# A nanobody against a Peptostreptococcaceae cation transporter

One lysine stands out on a helix of the target, where the starting nanobody meets it with two phenylalanines and an aspartate. The target is a cation transporter from Peptostreptococcaceae, possibly just one domain of it. All structures and binding effects here are computed, not measured.

Target sequence: MGACSISKKEIILGGLNCAHCAEVINEKVSKLEEIEYCNLNFINKKLTLEIACDSNIDEDLVIKKVIKMINDIEPGLDIKVLRDEKIKNKEVEITLGGLNCAHC

Starting nanobody: QVQLAETGGGLVQPGGARTLSCAASESLSSFFYLGWYRQAPGKPRELVAEIFDDSHTDYGDSLKGRFTISRDNAANTVNLQMNNLAPEDTALYYCNAMELEDYRVPNYWGQGTQVTVSS

Numbering runs sequentially along each chain, not by an antibody scheme. Every substitution is in the binder, and each mutant is built on, and compared with, the best design so far.

## Y33Q and V105S

Tyr33 in CDR1 rests on target Lys68. Val105 in CDR3 touches target Ile67 and Ile79, with a backbone hydrogen bond to the latter. After Y33Q and V105S, is binding more or less avid?

Prediction: Much less avid, it seems. No reliable pose emerges. Both side chains become smaller and more polar, which may weaken packing, but their effects cannot be separated.

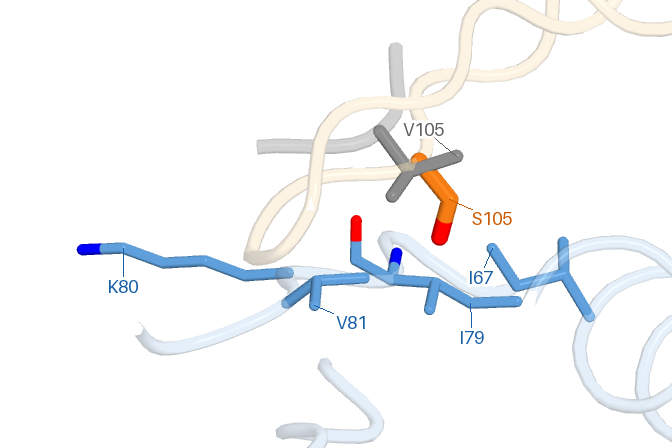
V105S overlaid on the earlier pose near target Ile67 and Ile79, with the old side chain gray, the new orange and target residues blue. In every panel, a dashed line is a polar contact in that particular model; some don't hold up in repeat predictions, and the text doesn't count them.

## F52N

Phe52 in CDR2 lies against target Lys64. If F52N were the only difference, would binding remain the same?

Prediction: Yes, roughly. Asn52 leans on target Lys68 instead, while binder Asn96 gains a hydrogen bond to target Asn71 and binder Trp109 meets target Pro75. These gains may offset losing the ring.

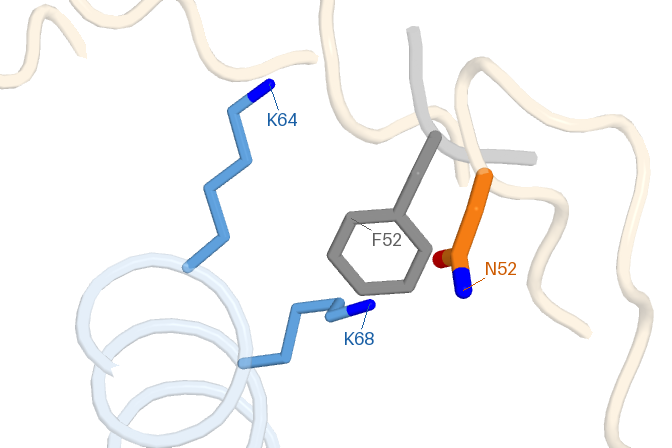
F52N with target Lys64 and Lys68.

## V105T

Val105 covers target Ile67 and Ile79. Is the binder improved by V105T?

Prediction: It appears not; little changes. Thr105 keeps both packing contacts, though the backbone hydrogen bond disappears. Threonine's valine-like shape probably suffices.

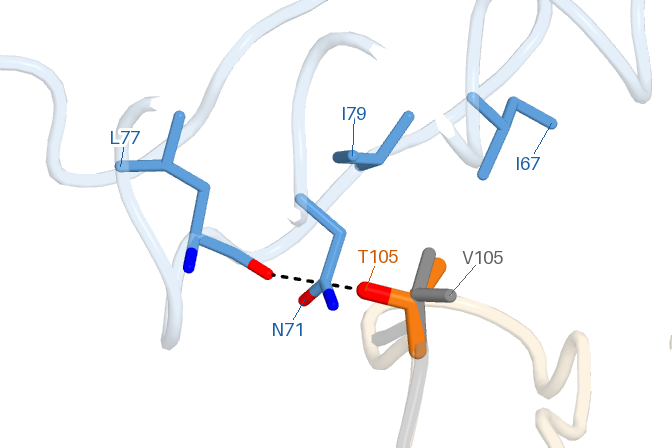
V105T by target Ile67 and Ile79, with the old binder overlaid on the new pose.

## F32Y and L100F

Phe32 in CDR1 contacts target Lys64 and Ile67, and Leu100 in CDR3 grazes those two and Val81. Which direction does binding move with F32Y and L100F?

Prediction: Sharply downward. The binder cannot be placed with confidence. Two larger side chains may crowd the same patch, though either alone could be responsible.

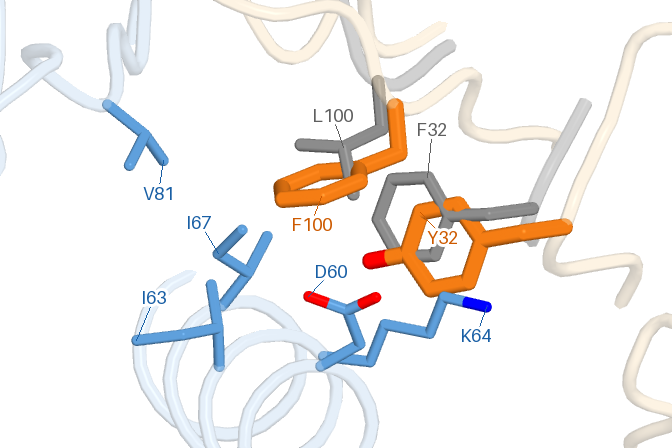
F32Y and L100F around target Lys64, Ile67 and Val81.

## M98I

Met98 in CDR3 lies across target Ile67 and Asn71. How does M98I compare with the best design so far?

Prediction: It probably underperforms. Its pose is uncertain. Isoleucine branches next to the backbone and may fit poorly where flexible methionine settles.

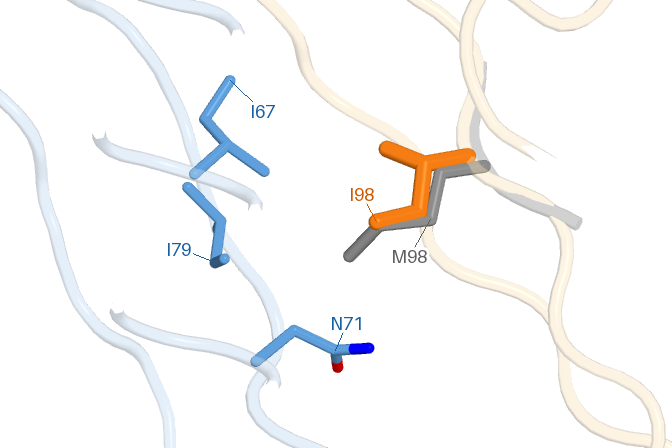
M98I near target Ile67 and Asn71.

## F32L, M98W and L100V

Phe32 and Met98 both touch target Ile67, which Leu100 only brushes. Do F32L, M98W and L100V make the binder bind better?

Prediction: No, it binds far worse. No dependable arrangement is found. Shrinking two side chains and enlarging a third may spoil the fit around that isoleucine.

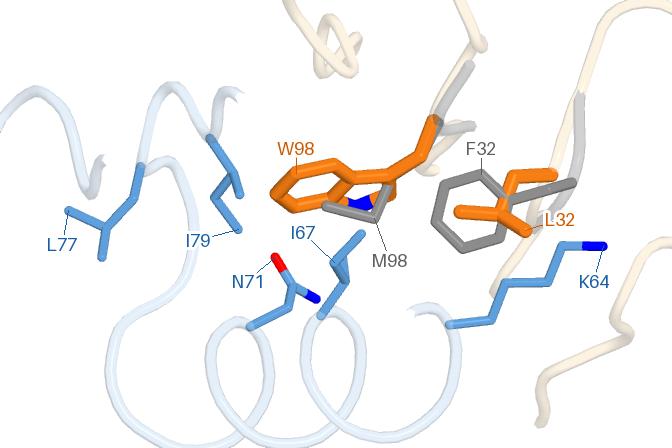
M98W and F32L overlaid on the earlier pose near target Lys64, Ile67 and Asn71.

## F52V

Phe52 presses on target Lys64. After F52V, does the binder hold the target more or less avidly?

Prediction: Less avidly, it seems, with no trustworthy pose. Since asparagine is tolerated, losing the ring cannot be the whole explanation; valine's early branching may be awkward here.

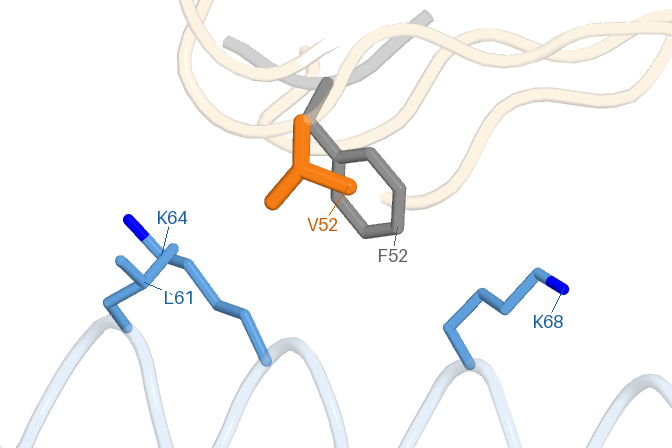
F52V near target Leu61, Lys64 and Lys68.

## F32V, Y33G and L100R

Phe32 and Tyr33 cover target Lys64, Ile67 and Lys68, with Leu100 at the fringe. Would binding stay the same with F32V, Y33G and L100R?

Prediction: No, it would fall steeply. The complex is left ill-defined. Removing two rings and adding positive charge near target lysines could each contribute.

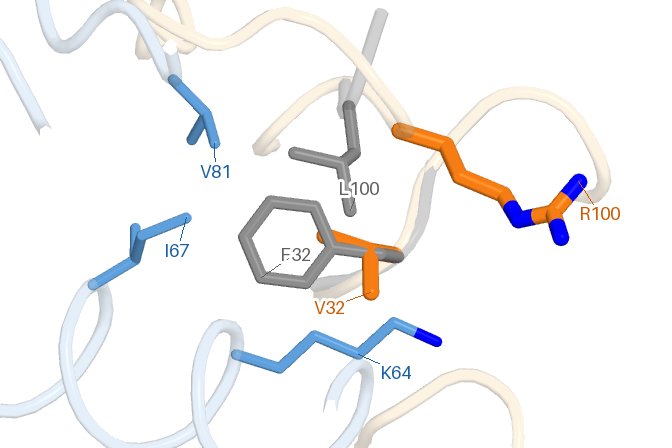
F32V and L100R overlaid on the earlier pose beside target Lys64, Ile67 and Val81.

## D102L

Asp102 in CDR3 forms a salt bridge with target Arg83. Does D102L improve the binder?

Prediction: It appears not; binding worsens. No clear pose results. Leucine cannot pair with arginine, so the acid probably helps anchor the loop.

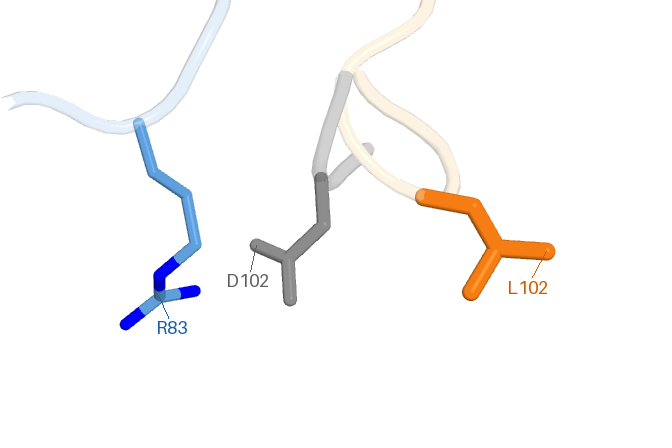
D102L overlaid on the earlier pose beside target Arg83.

## D53E

Asp53 in CDR2 makes a salt bridge with target Lys64. Which way does binding move with D53E?

Prediction: Strongly upward. Glu53 keeps the bridge and also packs along the lysine, probably thanks to its extra methylene. Binder Phe52 leaves that lysine, while binder Asp54 and Leu100 settle against target Leu61 and Val81, respectively. D53E is carried forward.

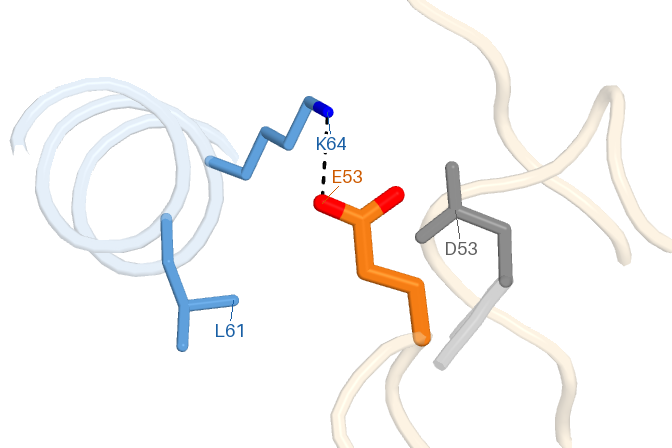
D53E with target Leu61 and Lys64.

## M98L and L100Y

Met98 now touches target Asn71, and Leu100 touches target Lys64 and Val81. How does a mutant with M98L and L100Y measure up?

Prediction: It probably falls far short of the best design so far. With no convincing pose, there are no contacts to explain why.

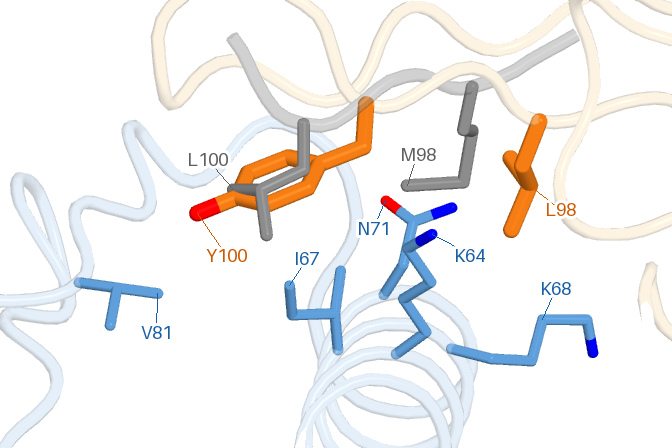
M98L and L100Y near target Lys64, Asn71 and Val81.

## Y33L, M98L and E99R

Tyr33 rests on target Lys68 and Met98 on target Asn71; Glu99 in CDR3 has no lasting partner. Do Y33L, M98L and E99R make binding better?

Prediction: Yes, binding goes up. Both leucines keep those contacts, and Arg99 stays unengaged. Binder framework residue Tyr37 trades its hydrogen bond with target Lys68 for bonds to target Asn71 and packing on Pro75, while binder Asp54 and Leu100 lose their recent gains. The binder may be seating better, but no single substitution can be credited. All three are kept.

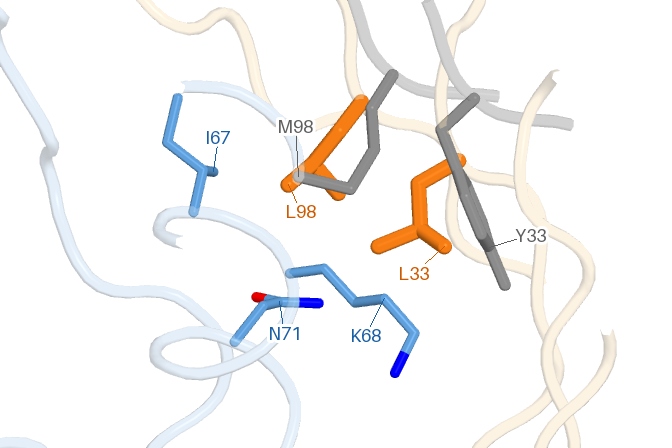
Y33L and M98L by target Ile67, Lys68 and Asn71.

## L98F

Leu98 sits against target Asn71. After L98F, is binding more or less avid?

Prediction: Far less avid, it seems. Phe98 still touches that asparagine, but binder Tyr37 and Asn96 each lose a hydrogen bond to it, and Tyr37 leaves target Pro75. The ring probably pushes these neighbors away.

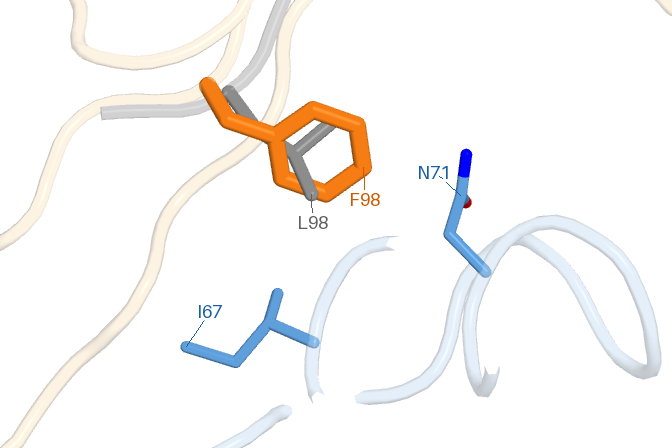
L98F beside target Ile67 and Asn71.

## L100Y and P106N

Leu100 contacts target Lys64, while Pro106 in CDR3 has no steady contact. With L100Y and P106N, would binding remain the same?

Prediction: No, it would increase. Tyr100 spreads over target Asp60, Ile63, Lys64, Ile67 and Val81; Asn106 stays free. Binder Asp102 regains its bridge to target Arg83 and binder Tyr103 packs on target Val81 and Leu82, although two backbone hydrogen bonds go. The ring's coverage may help, as may removing proline's constraint. L100Y also appears in an earlier, much poorer mutant, so context seems to matter. Both substitutions are carried forward.

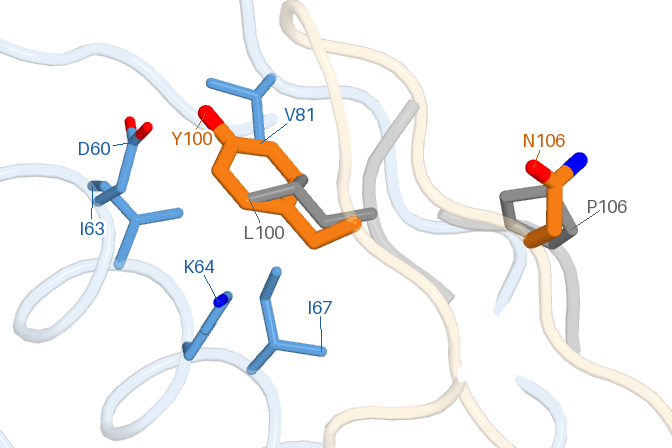
L100Y and P106N with target Asp60, Ile63, Lys64, Ile67 and Val81.

## L33D

Leu33 leans on target Lys68. Is the binder improved by L33D?

Prediction: It appears not; binding holds about level. Asp33 packs on the lysine without forming a salt bridge, perhaps because other binder acids already serve it. Nearby contacts shuffle, including a Tyr37 hydrogen bond that moves to target Asp72. Leu33 stays.

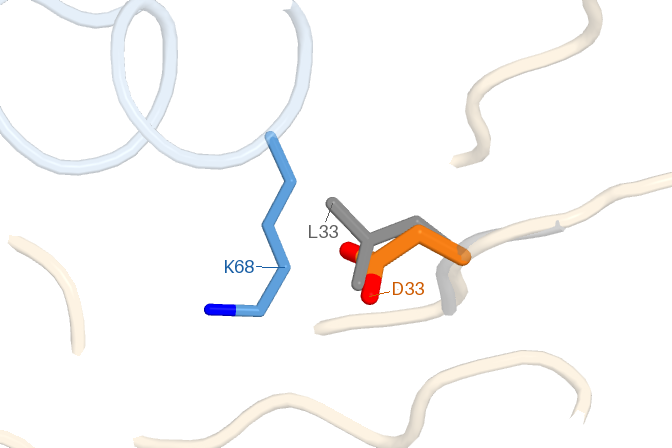
L33D next to target Lys68.

## L33T, F52D and L98I

Leu33 touches target Lys68, Leu98 touches target Asn71, and Phe52 now spans target Leu61, Lys64, Lys65 and Lys68. Where does binding go with L33T, F52D and L98I?

Prediction: Steeply downward, with no credible pose. Isoleucine at 98 is unfavorable alone in an earlier mutant, and losing the broad Phe52 contact may add to the cost.

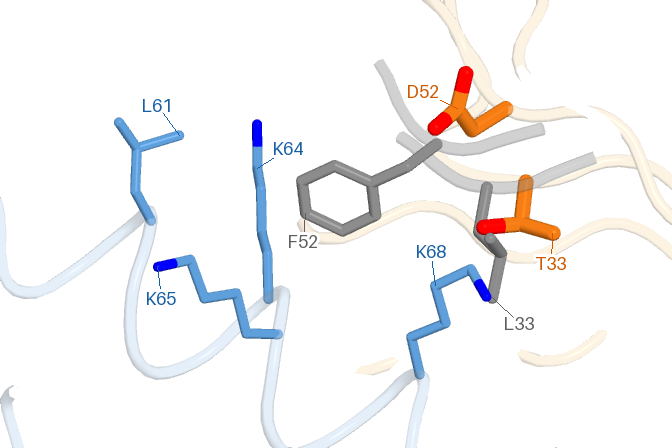
F52D and L33T near target Leu61, Lys64, Lys65 and Lys68.

## Y100R

Tyr100 covers five target residues, including Ile63, Ile67 and Val81. How does Y100R compare with the best design so far?

Prediction: It probably underperforms by a wide margin. Arg100 forms a salt bridge with target Asp60 but packs only on Val81. Binder Arg104 pairs with target Asp78 yet nears the like-charged Lys80. The new charge pairs apparently cannot replace the ring's hydrophobic coverage.

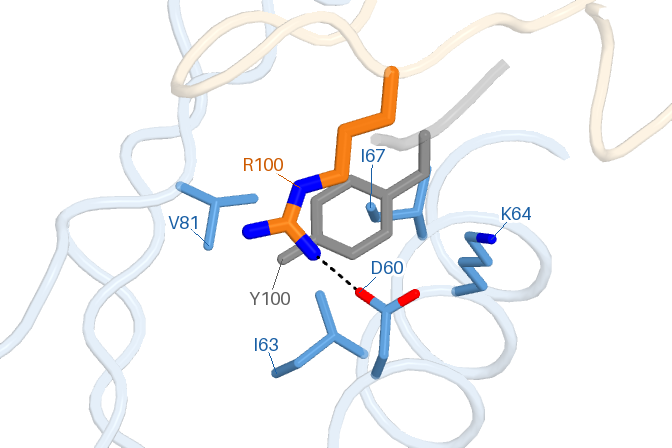
Y100R with target Asp60, Ile63, Lys64, Ile67 and Val81.

## F52D and N106R

Phe52 lies across target Leu61 and three lysines; Asn106 has no regular partner. Do F52D and N106R make the binder bind better?

Prediction: No, it binds much worse. Neither new residue holds a contact. Binder Glu53 and Tyr100 lose some packing, and binder Arg104 approaches target Lys80. Aspartate may be too short to use the lysines, though N106R could share the blame.

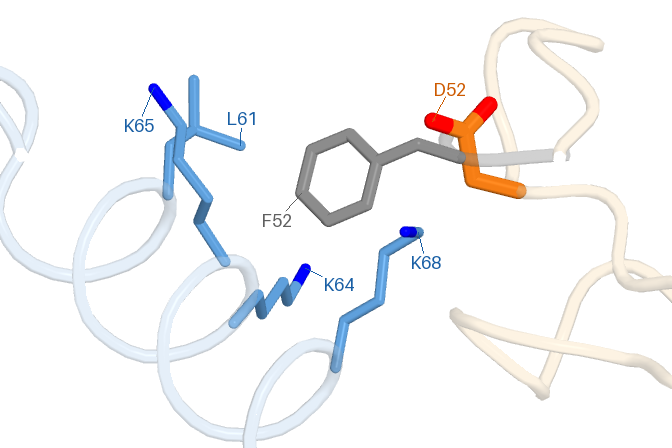
F52D near target Leu61, Lys64, Lys65 and Lys68.

## What this target wants

The best design overall carries Y33L, D53E, M98L, E99R, L100Y and P106N. It has a confidently modelled interface and is predicted to bind far better than the starting nanobody.

Final nanobody: QVQLAETGGGLVQPGGARTLSCAASESLSSFFLLGWYRQAPGKPRELVAEIFEDSHTDYGDSLKGRFTISRDNAANTVNLQMNNLAPEDTALYYCNALRYEDYRVNNYWGQGTQVTVSS

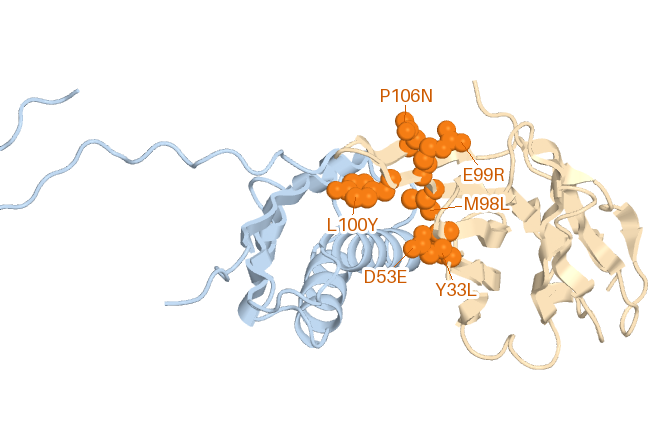
The final complex, with the target pale blue, the binder pale orange and the substituted side chains as orange spheres.

The predictions favor acids that reach the target's positive charges: Glu53 for Lys64, Glu50 and Asp58 for Lys68, and Asp102 for Arg83. They also favor nonpolar coverage of target Ile63, Ile67, Ile79 and Val81, shared among binder Phe32, Tyr100 and Val105, with threonine acceptable at 105. Tyr100 is favored only in its later setting, and Phe32 is never tested alone.

Around target Asn71, the models prefer leucine or methionine at binder position 98, leaving room for hydrogen bonds from binder Tyr37, Asn96 and Asn107. Binder position 33 accepts leucine or aspartate, and position 52 suits phenylalanine, or asparagine in the starting design.

The predictions argue against isoleucine or phenylalanine at 98, valine at 52, leucine in place of the acid at 102, and trading the ring at 100 for a positive charge.